**Computed single and combined swaps in an antibody Fv against an anti-sigma factor antagonist**

The target is an anti-sigma factor antagonist from Planctomycetota; the sequence used may be one domain of it.

Target sequence: MTDAASVTVEQVGDASLVRLSAKRFDAESFDVLTRKLYHMIDREGCRKVVLNLQDVHYLFSESVGLLVGLEKRIKRSGCQLRLCGLRPTVRQTLEISQLHDLFEIHEDEAAALKGF

Starting antibody Fv (H: marks the heavy chain, L: the light chain, each numbered sequentially): VH: DVQLQESGPSLVKPSQTLSLTCSVTGDSITLSLYSWIRKFPGNRLEYMGYVNQEGETYYNPSLKSRISITRDTSKNQYYLDLNSVTTEDTATYYCANILSSYWGQGTLVTVSA VL: DIVLTQSPATLSVTPGNSVSLSCRASQSIHNLVHWYQQKSHESPRLLIKFSFRRHSGIPSRFSGSGSGTDFTLSINSVETEDFGMYFCQQMRFGRYTFGGGTKLEIK

Modelled complex:
Amino acid sequence: MTDAASVTVEQVGDASLVRLSAKRFDAESFDVLTRKLYHMIDREGCRKVVLNLQDVHYLFSESVGLLVGLEKRIKRSGCQLRLCGLRPTVRQTLEISQLHDLFEIHEDEAAALKGF
Amino acid sequence: DVQLQESGPSLVKPSQTLSLTCSVTGDSITLSLYSWIRKFPGNRLEYMGYVNQEGETYYNPSLKSRISITRDTSKNQYYLDLNSVTTEDTATYYCANILSSYWGQGTLVTVSA
Amino acid sequence: DIVLTQSPATLSVTPGNSVSLSCRASQSIHNLVHWYQQKSHESPRLLIKFSFRRHSGIPSRFSGSGSGTDFTLSINSVETEDFGMYFCQQMRFGRYTFGGGTKLEIK
């Protein structure tokens, strides 16, 4: 697995399934993610986003703040955000930060897409 | 609830090493990033450094050659060593988990001959 | 290295009035700013995390805004318990630095 961040997007019905390939969710991977994601929202009218973080092993304070900002921006755009694939360490970081309830979290992509 | 408690000497002589301990209860120090911060007379705060979940450290460049942060996971404690102190190092020292906003009560360390 | 500049250094206000405190970063830090209050002889108290999210238990008269380089803490209808020091802190690039602080005092 490389340290360089990459993002893939798959359309599933009217939802966008976004996969972040980065071991550390830092400012660089956030810039890659948001450039792609905001283009989709602004140009293509995306209303439902599933963000798969299964490749992410670590969330730092920076990472947590970036996710909070992302959730706010997506909600302001009239979009819904679901997270999936959180490793236990990542989920625990959100819980310690008292932010896990801010996000709708599902086990995997299939669960996150169900009823979406 | 997580609690943090600083301990160590309140008086240190110039040129000596200032050594402080932070005892953490209510959570494991391997689950989050733990920091040292100090407040100078005149109310300026300085972030000194951290030890993260993996045991990796970061030090403020202004302190780079003088600071060491270590931990003992079996005691759930982490430590500050600041070498070659001067009177300018007189401050209240805090241990903290900034992301969850758990702070110790602070310990005043005076550097004086 | 990222520098945070807080202004004004001192802000005098009559209780009941509203104020805004400024924090400017020397380079973009996205929303990666916390705001703290510190009263004499107390540990810092987290007010606002990540520029805009109020910490649990913080009164709604406190709010934060900004992204990039310019950040604001607003206190609507200042109360007597609000007087003290206010600090912004940034977290970008795994580095945590504080601003110089703003003293909020009674006019």

The structures and the binding outcomes described here are all predictions, drawn from computed models of the target and binder together, and none has been measured.

Step 1. The starting design is the first incumbent, and four swaps are made in it together: H:L31→H in CDR-H1, H:Q53→K and H:E54→V in CDR-H2, and L:Y96→L in CDR-L3. The set is predicted to be strongly damaging, so the incumbent stays. In the incumbent, H:E54 hydrogen-bonds to and packs against target Y58, while L:Y96 does both with target S61; H:L31 and H:Q53 make only slight contact. The variant's model settles on no reliable arrangement, so its new contacts cannot be read. One plausible inference is that valine and leucine cannot replace the side-chain hydrogen bonds, but the four swaps are not separated.

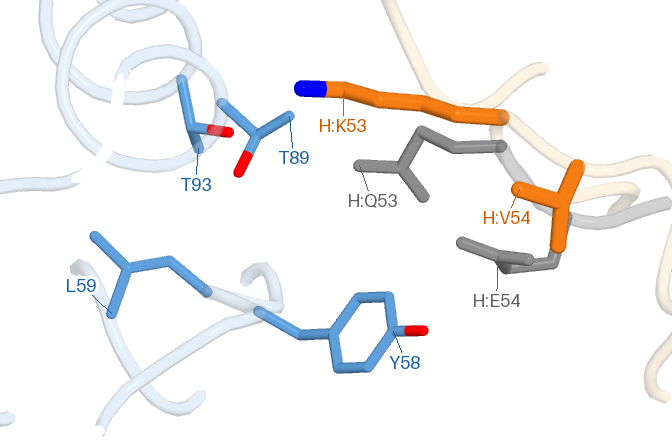
Close-up of H:Q53→K and H:E54→V, with the variant laid onto the earlier design's pose; old side chains are gray, new ones orange, and target residues, including Y58, L59 and T93, blue. Throughout, dashed lines are the polar contacts of just the one model drawn; a bond that most other predictions lack is treated as absent in the text.

Step 2. Four light-chain swaps are made in the starting design: L:N31→Y in CDR-L1, L:F50→Y in CDR-L2, and L:R92→Y and L:F93→N in CDR-L3. Together they are expected to reduce affinity greatly, and the incumbent is kept. Before the change, the L:N31 side chain hydrogen-bonds to the backbone of target G65, and L:F50 packs among V64, G65, V68 and L99. L:F93 bonds to E62 through its own backbone, and L:R92 makes marginal contact. The variant gives no dependable pose. Tyrosine is much bulkier than asparagine, which may be hard to fit at L:31, though the blame cannot be assigned within the group.

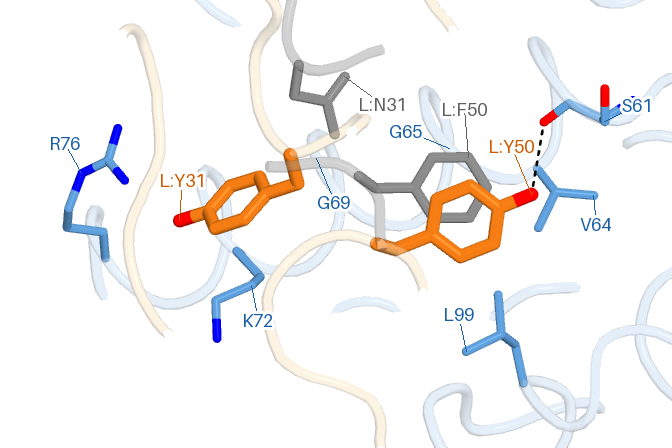
Close-up of L:F50→Y and L:N31→Y, with target residues including V64, G65, V68's neighbor G69, and L99.

Step 3. The next set joins H:L99→R and H:S100→Q in CDR-H3 with L:N31→G in CDR-L1 and L:R92→H in CDR-L3. It is predicted to be highly damaging, leaving the starting design as the incumbent. There, H:L99 packs on target S61 and S97, H:S100 packs on I96, and L:N31 holds the backbone of G65. No trustworthy pose shows what replaces these contacts. Glycine has no side chain with which to make the L:N31 bond, and arginine brings charge where leucine was apolar; either could contribute, but the set does not say how much.

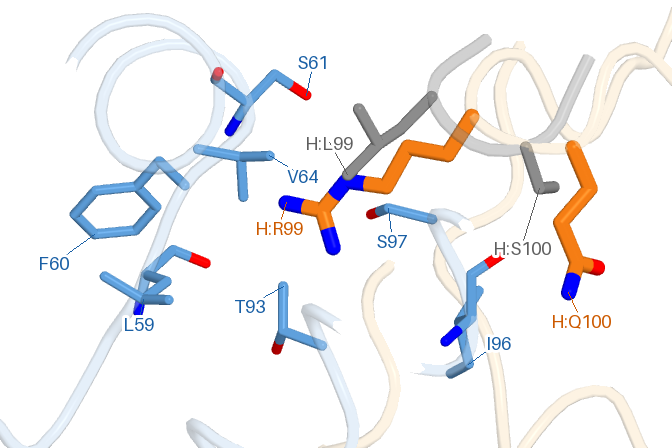
Close-up of H:L99→R and H:S100→Q, with the variant laid onto the earlier design's pose and target residues including S61, I96 and S97.

Step 4. A single swap, L:N31→L in CDR-L1, is tried on the starting design. It is expected to reduce affinity, and the incumbent is unchanged. The asparagine side chain hydrogen-bonds to the backbone of target G65. Leucine is of similar size but has no polar group, so the likely cost is that bond; the variant's pose is too uncertain to confirm it.

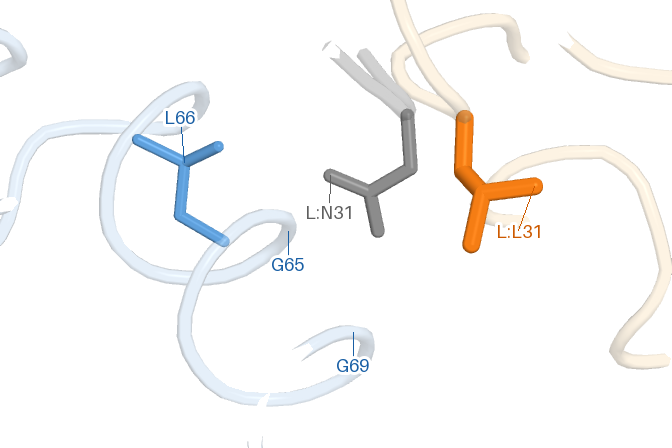
Close-up of L:N31→L, with target residues G65, L66 and G69.

Step 5. Here the only swap is L:Y96→V, in CDR-L3. The model predicts it to be severely damaging, and the starting design remains the incumbent. L:Y96 both hydrogen-bonds to target S61 and packs against it. Valine is smaller, lacks the aromatic ring and has no hydroxyl, so it probably can supply neither contact in full. The variant's own arrangement is unresolved.

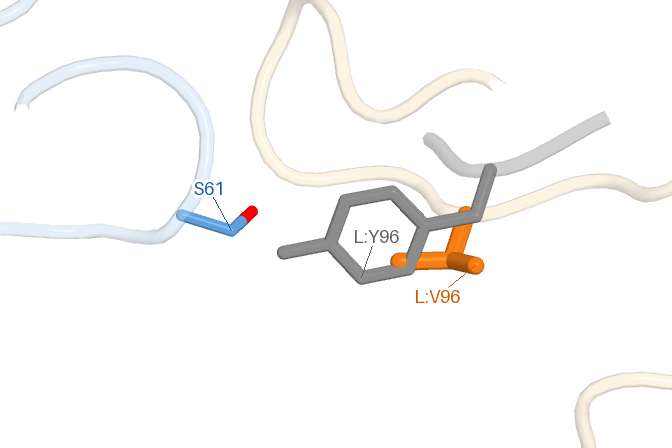
Close-up of L:Y96→V, with target residue S61.

Step 6. L:N31 in CDR-L1 is changed again, alone, this time as L:N31→S. The swap is expected to reduce affinity by a large margin, so the incumbent holds. Serine is polar, like asparagine, but shorter, and may not reach the backbone of target G65 as the asparagine side chain does. That remains an inference, since the variant yields no firm pose.

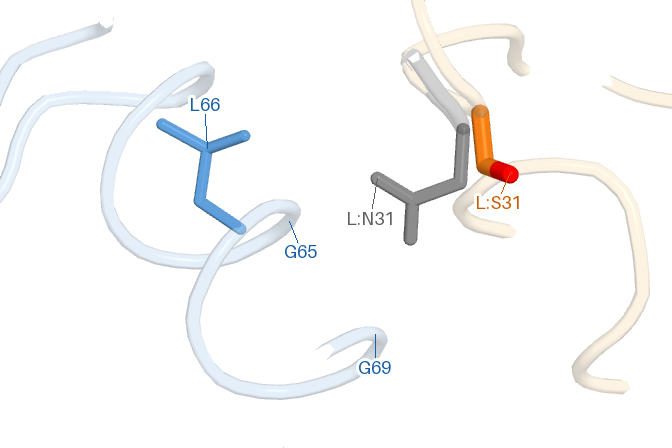
Close-up of L:N31→S, with target residues G65, L66 and G69.

Step 7. One heavy-chain swap is made in CDR-H1: H:L33→E. It is expected to enhance affinity greatly and becomes the new incumbent. H:L33 has no lasting contact with the target, whereas H:E33 hydrogen-bonds to target S61. The polar glutamate probably suits this serine better than an apolar leucine could. The new bond comes with one loss, the packing of L:Y96 on the same S61.

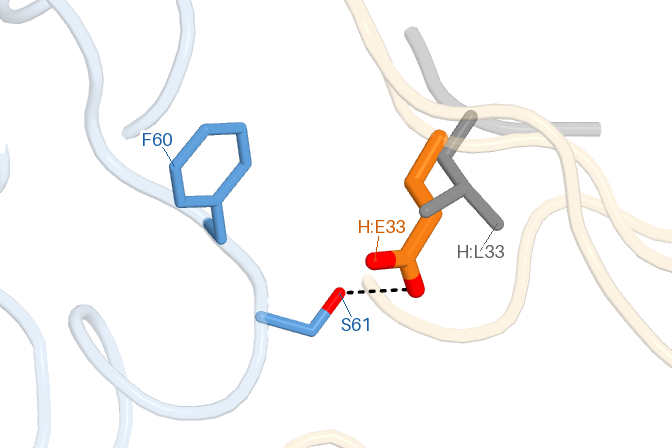
Close-up of H:L33→E, with target residues F60 and S61.

Step 8. Onto the design carrying H:E33 go four swaps: H:N97→T and H:S100→F in CDR-H3, L:L32→F in CDR-L1, and L:R92→T in CDR-L3. The combination is predicted to be very damaging, and the incumbent is retained. L:L32 is the main contact at risk, packing on target E62, G65 and L66; the other three residues only graze I96 or E62. Two of the new side chains are large aromatics, which may crowd the interface, but no clear pose emerges and the swaps are not tested apart.

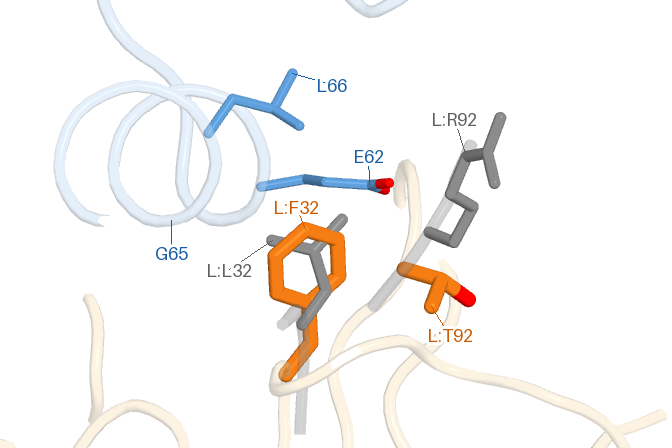
Close-up of L:L32→F and L:R92→T, with target residues E62, G65 and L66.

Step 9. H:L31→N, in CDR-H1, is tried alone. It is predicted to be tolerated, with affinity about unchanged, and the incumbent is not replaced. H:L31 packs on target Q92; H:N31 keeps that packing and adds a hydrogen bond to Q92, a reasonable pairing of two polar amides. L:M91 also gains packing on S61. These extra contacts do not translate into a clear predicted gain.

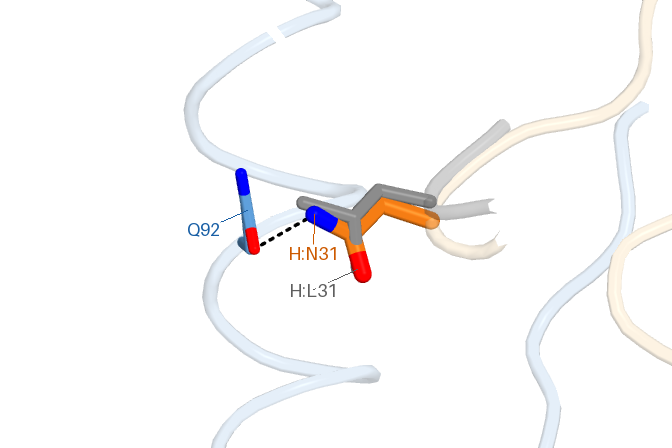
Close-up of H:L31→N, with target residue Q92.

Step 10. H:L31→N returns in company with H:I98→N in CDR-H3, L:R53→V in CDR-L2 and L:F93→N in CDR-L3. The group is predicted to be advantageous, and all four swaps are carried into the new incumbent. H:N31 again bonds to and packs on target Q92. H:I98 had no steady contact, but H:N98 hydrogen-bonds to S61. L:V53 keeps the packing on L99 and L102, and L:N93 keeps the bond to E62, which comes from the backbone and so need not depend on the side chain. Elsewhere, H:E33 now packs on F60 and bonds to the backbone of S61, and H:E54 forms a salt bridge with K23. The gain belongs to the group; H:L31→N alone made little difference in step 9.

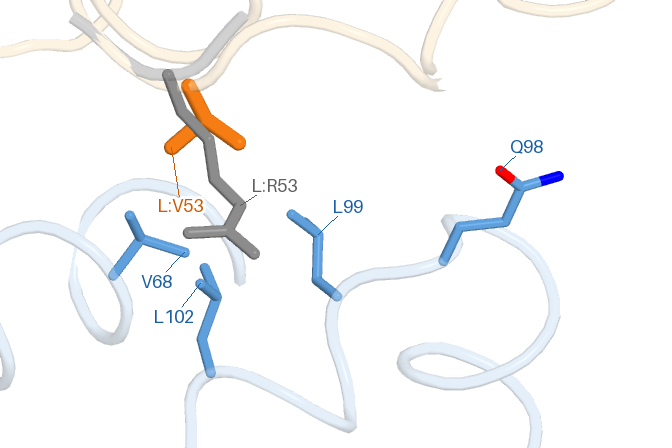
Close-up of L:R53→V, with target residues V68, Q98, L99 and L102.

Step 11. The swap is H:N52→D, in CDR-H2. It is predicted to be tolerated, neither better nor worse to any clear degree, and the incumbent stays. The residue packs on target F60 before and after. Around it the contacts are reshuffled: H:E54 and H:E56 lose their salt bridges with K23 and R24, and H:L99 leaves S97 for T93, while H:S100 packs on I96 and L:Y96 on S61. The gains may offset the losses, though the contacts do not settle the matter.

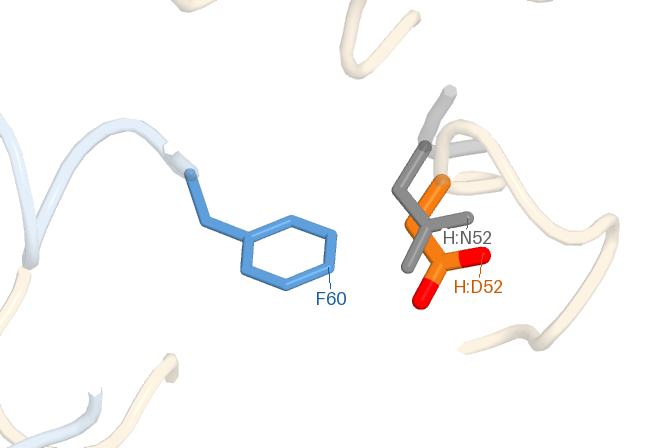
Close-up of H:N52→D, with target residue F60.

Step 12. L:H30→R is made alone, in CDR-L1. It is expected to enhance affinity, and the design carrying it is the new incumbent. L:H30 packs on target L66. L:R30 keeps that packing and adds a salt bridge with D31. A positively charged arginine facing a negatively charged aspartate is a natural explanation for the predicted gain.

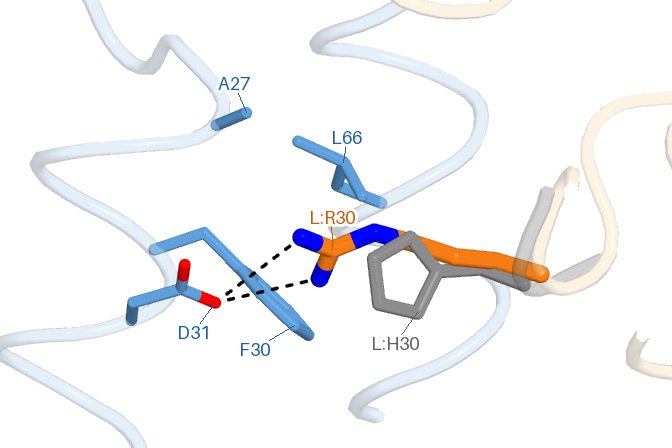
Close-up of L:H30→R, with target residues A27, F30, D31 and L66.

Step 13. H:E54→I, in CDR-H2, is the sole swap. It is predicted to be tolerated, at much the same affinity, so the incumbent is kept. H:E54 has salt bridges with target K23 and R24 and packs on Y58; H:I54 gives up the charge pairs but packs on both Y58 and F60. Apolar packing against these aromatic residues may make up for the lost charges. H:N31 also loses its bond to Q92, and H:Q53 its packing on Y58.

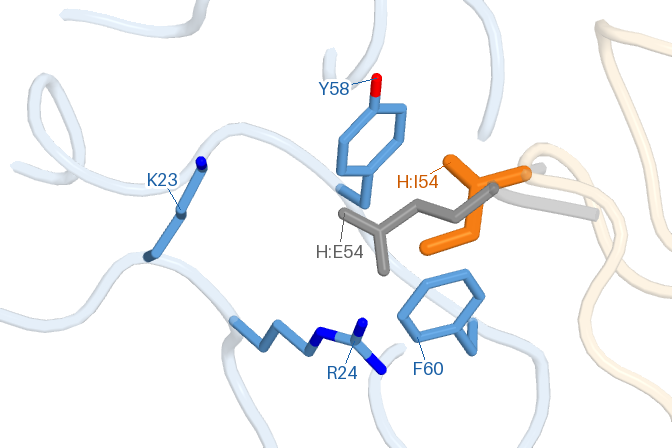
Close-up of H:E54→I, with target residues K23, R24, Y58 and F60.

Step 14. Next comes L:M91→N alone, in CDR-L3. It is expected to reduce affinity, and the incumbent is unaltered. Both methionine and asparagine make only marginal contact with target S61 and E62. The one recorded loss lies elsewhere, in the hydrogen bond from H:N31 to Q92. Since step 13 loses the same bond without a clear penalty, the contacts do not really explain this result.

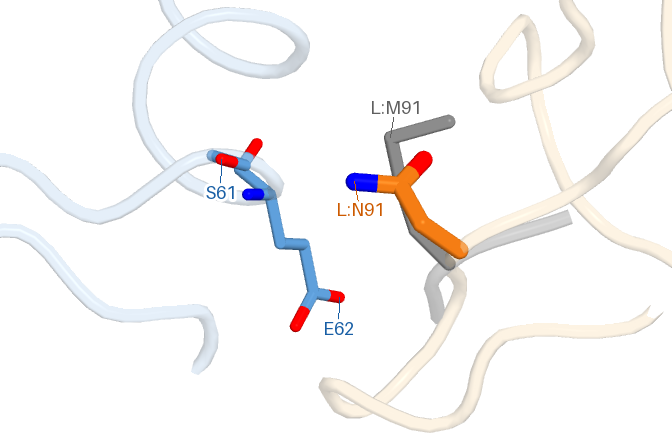
Close-up of L:M91→N, with target residues S61 and E62.

Step 15. Four swaps are combined: H:L99→P in CDR-H3, L:N31→L in CDR-L1, L:V53→S in CDR-L2 and L:M91→L in CDR-L3. The set is predicted to be strongly damaging, and the incumbent survives. H:L99 packs on target S61, V64 and S97, but H:P99 only on S97. L:L31 packs on K72 in place of the bond to the G65 backbone, and L:S53 retains only a faint contact with L99. L:L91 does gain packing on S61, and L:K49 and L:H55 pick up contacts with S97 and Q98. These seem not to compensate, perhaps because proline offers less apolar surface than leucine, but no single swap is isolated.

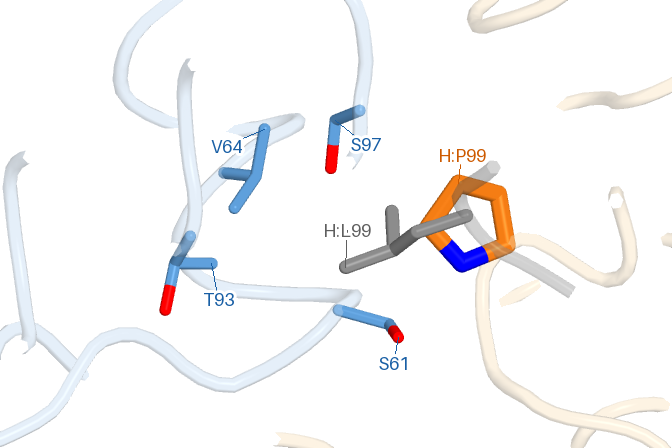
Close-up of H:L99→P, with target residues S61, V64, T93 and S97.

Step 16. This set pairs H:D27→E and H:N31→D, both in CDR-H1, with L:N31→L in CDR-L1 and L:R92→K in CDR-L3. Together they are predicted to be tolerated, with no clear shift in affinity, and the incumbent remains. H:E27 loses the bond to target Q92 and the packing on I96 that H:D27 had, while H:D31 keeps both contacts with Q92. L:L31 loses the G65 backbone bond, and L:K92 touches E62 as lightly as L:R92 did. New packing by H:L99 on T93, L:R30 on F30 and L:V53 on L99 may balance these losses.

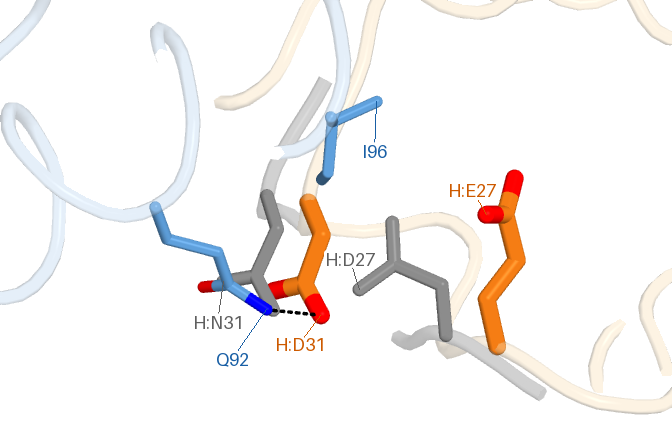
Close-up of H:N31→D and H:D27→E, with target residues Q92 and I96.

Step 17. H:E33→N, in CDR-H1, is tested by itself. It is expected to reduce affinity, and the incumbent keeps its place. H:E33 packs on target F60 and hydrogen-bonds to S61, at both its side chain and its backbone. H:N33 has only weak contact with either residue. Asparagine is polar too, but shorter, and probably falls short of the serine.

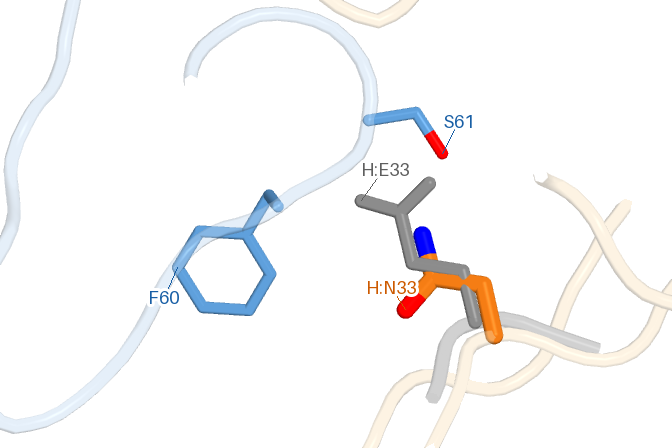
Close-up of H:E33→N, with target residues F60 and S61.

Step 18. The set is H:S32→N and H:Y34→N in CDR-H1, H:E54→I in CDR-H2 and L:M91→N in CDR-L3. It is predicted to be advantageous, and all four swaps enter the new incumbent. H:I54 again trades salt bridges with target K23 and R24 for packing on Y58 and F60, and L:N91 now hydrogen-bonds to S61. H:N32 barely meets I96, and H:N34 has no steady contact. H:L99 gains packing on T93 and I96 and a bond from its backbone to S97, while H:N31 and H:E33 lose their bonds to the side chains of Q92 and S61. Alone, H:E54→I was neutral and L:M91→N harmful, so the predicted benefit appears only in the combination, and its source is not isolated.

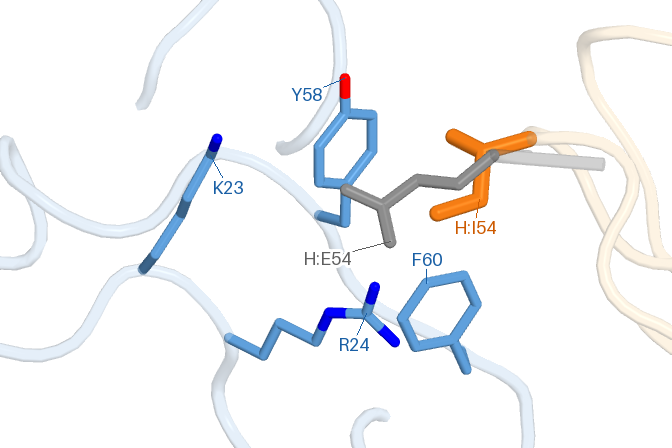
Close-up of H:E54→I, with target residues K23, R24, Y58 and F60.

The design from step 18 is the best overall, with a predicted affinity far above that of the starting design: VH: DVQLQESGPSLVKPSQTLSLTCSVTGDSITNNENSWIRKFPGNRLEYMGYVNQIGETYYNPSLKSRISITRDTSKNQYYLDLNSVTTEDTATYYCANNLSSYWGQGTLVTVSA VL: DIVLTQSPATLSVTPGNSVSLSCRASQSIRNLVHWYQQKSHESPRLLIKFSFVRHSGIPSRFSGSGSGTDFTLSINSVETEDFGMYFCQQNRNGRYTFGGGTKLEIK

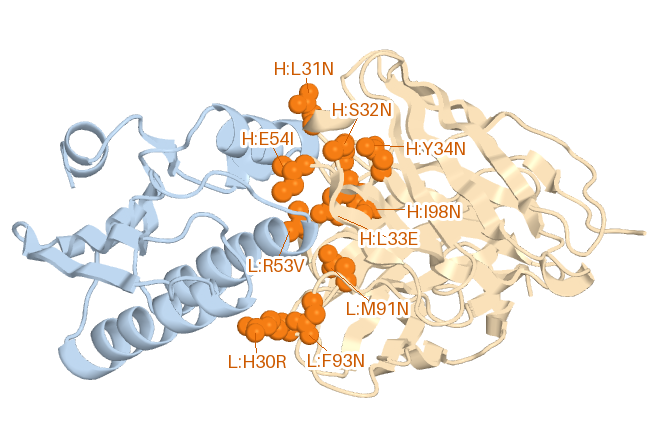
The whole final complex, with the target pale blue, the binder pale orange, and the side chains that differ from the start shown as orange spheres.

What the predictions favor begins at target S61. They want a polar side chain long enough to reach it from H:33, where glutamate is far better than leucine and better than asparagine. They also favor keeping tyrosine at L:96, since valine alone is strongly damaging there. At L:31, asparagine is the safest choice for bonding to the G65 backbone: leucine and serine each do harm alone, although leucine is tolerated within the set of step 16. At L:30, a positive charge suits D31.

The apolar surface asks for apolar partners. In the final model, L:F50 packs on V64, G65, V68 and L99, L:L32 on E62 and G65, and H:L99 on S61, T93 and I96. Swaps at these three positions appear only in damaging sets, so caution there is sensible but not proven residue by residue. H:54 accepts either glutamate, facing K23 and R24, or isoleucine, packing on Y58 and F60. H:31 can be asparagine beside Q92, with little effect by itself.

The predictions advise against removing the polar group at L:31 or the aromatic ring and hydroxyl at L:96, and against shortening H:E33. Asparagine at L:91 is best treated as dependent on its surroundings, since it is harmful alone and favorable only alongside the other swaps of step 18.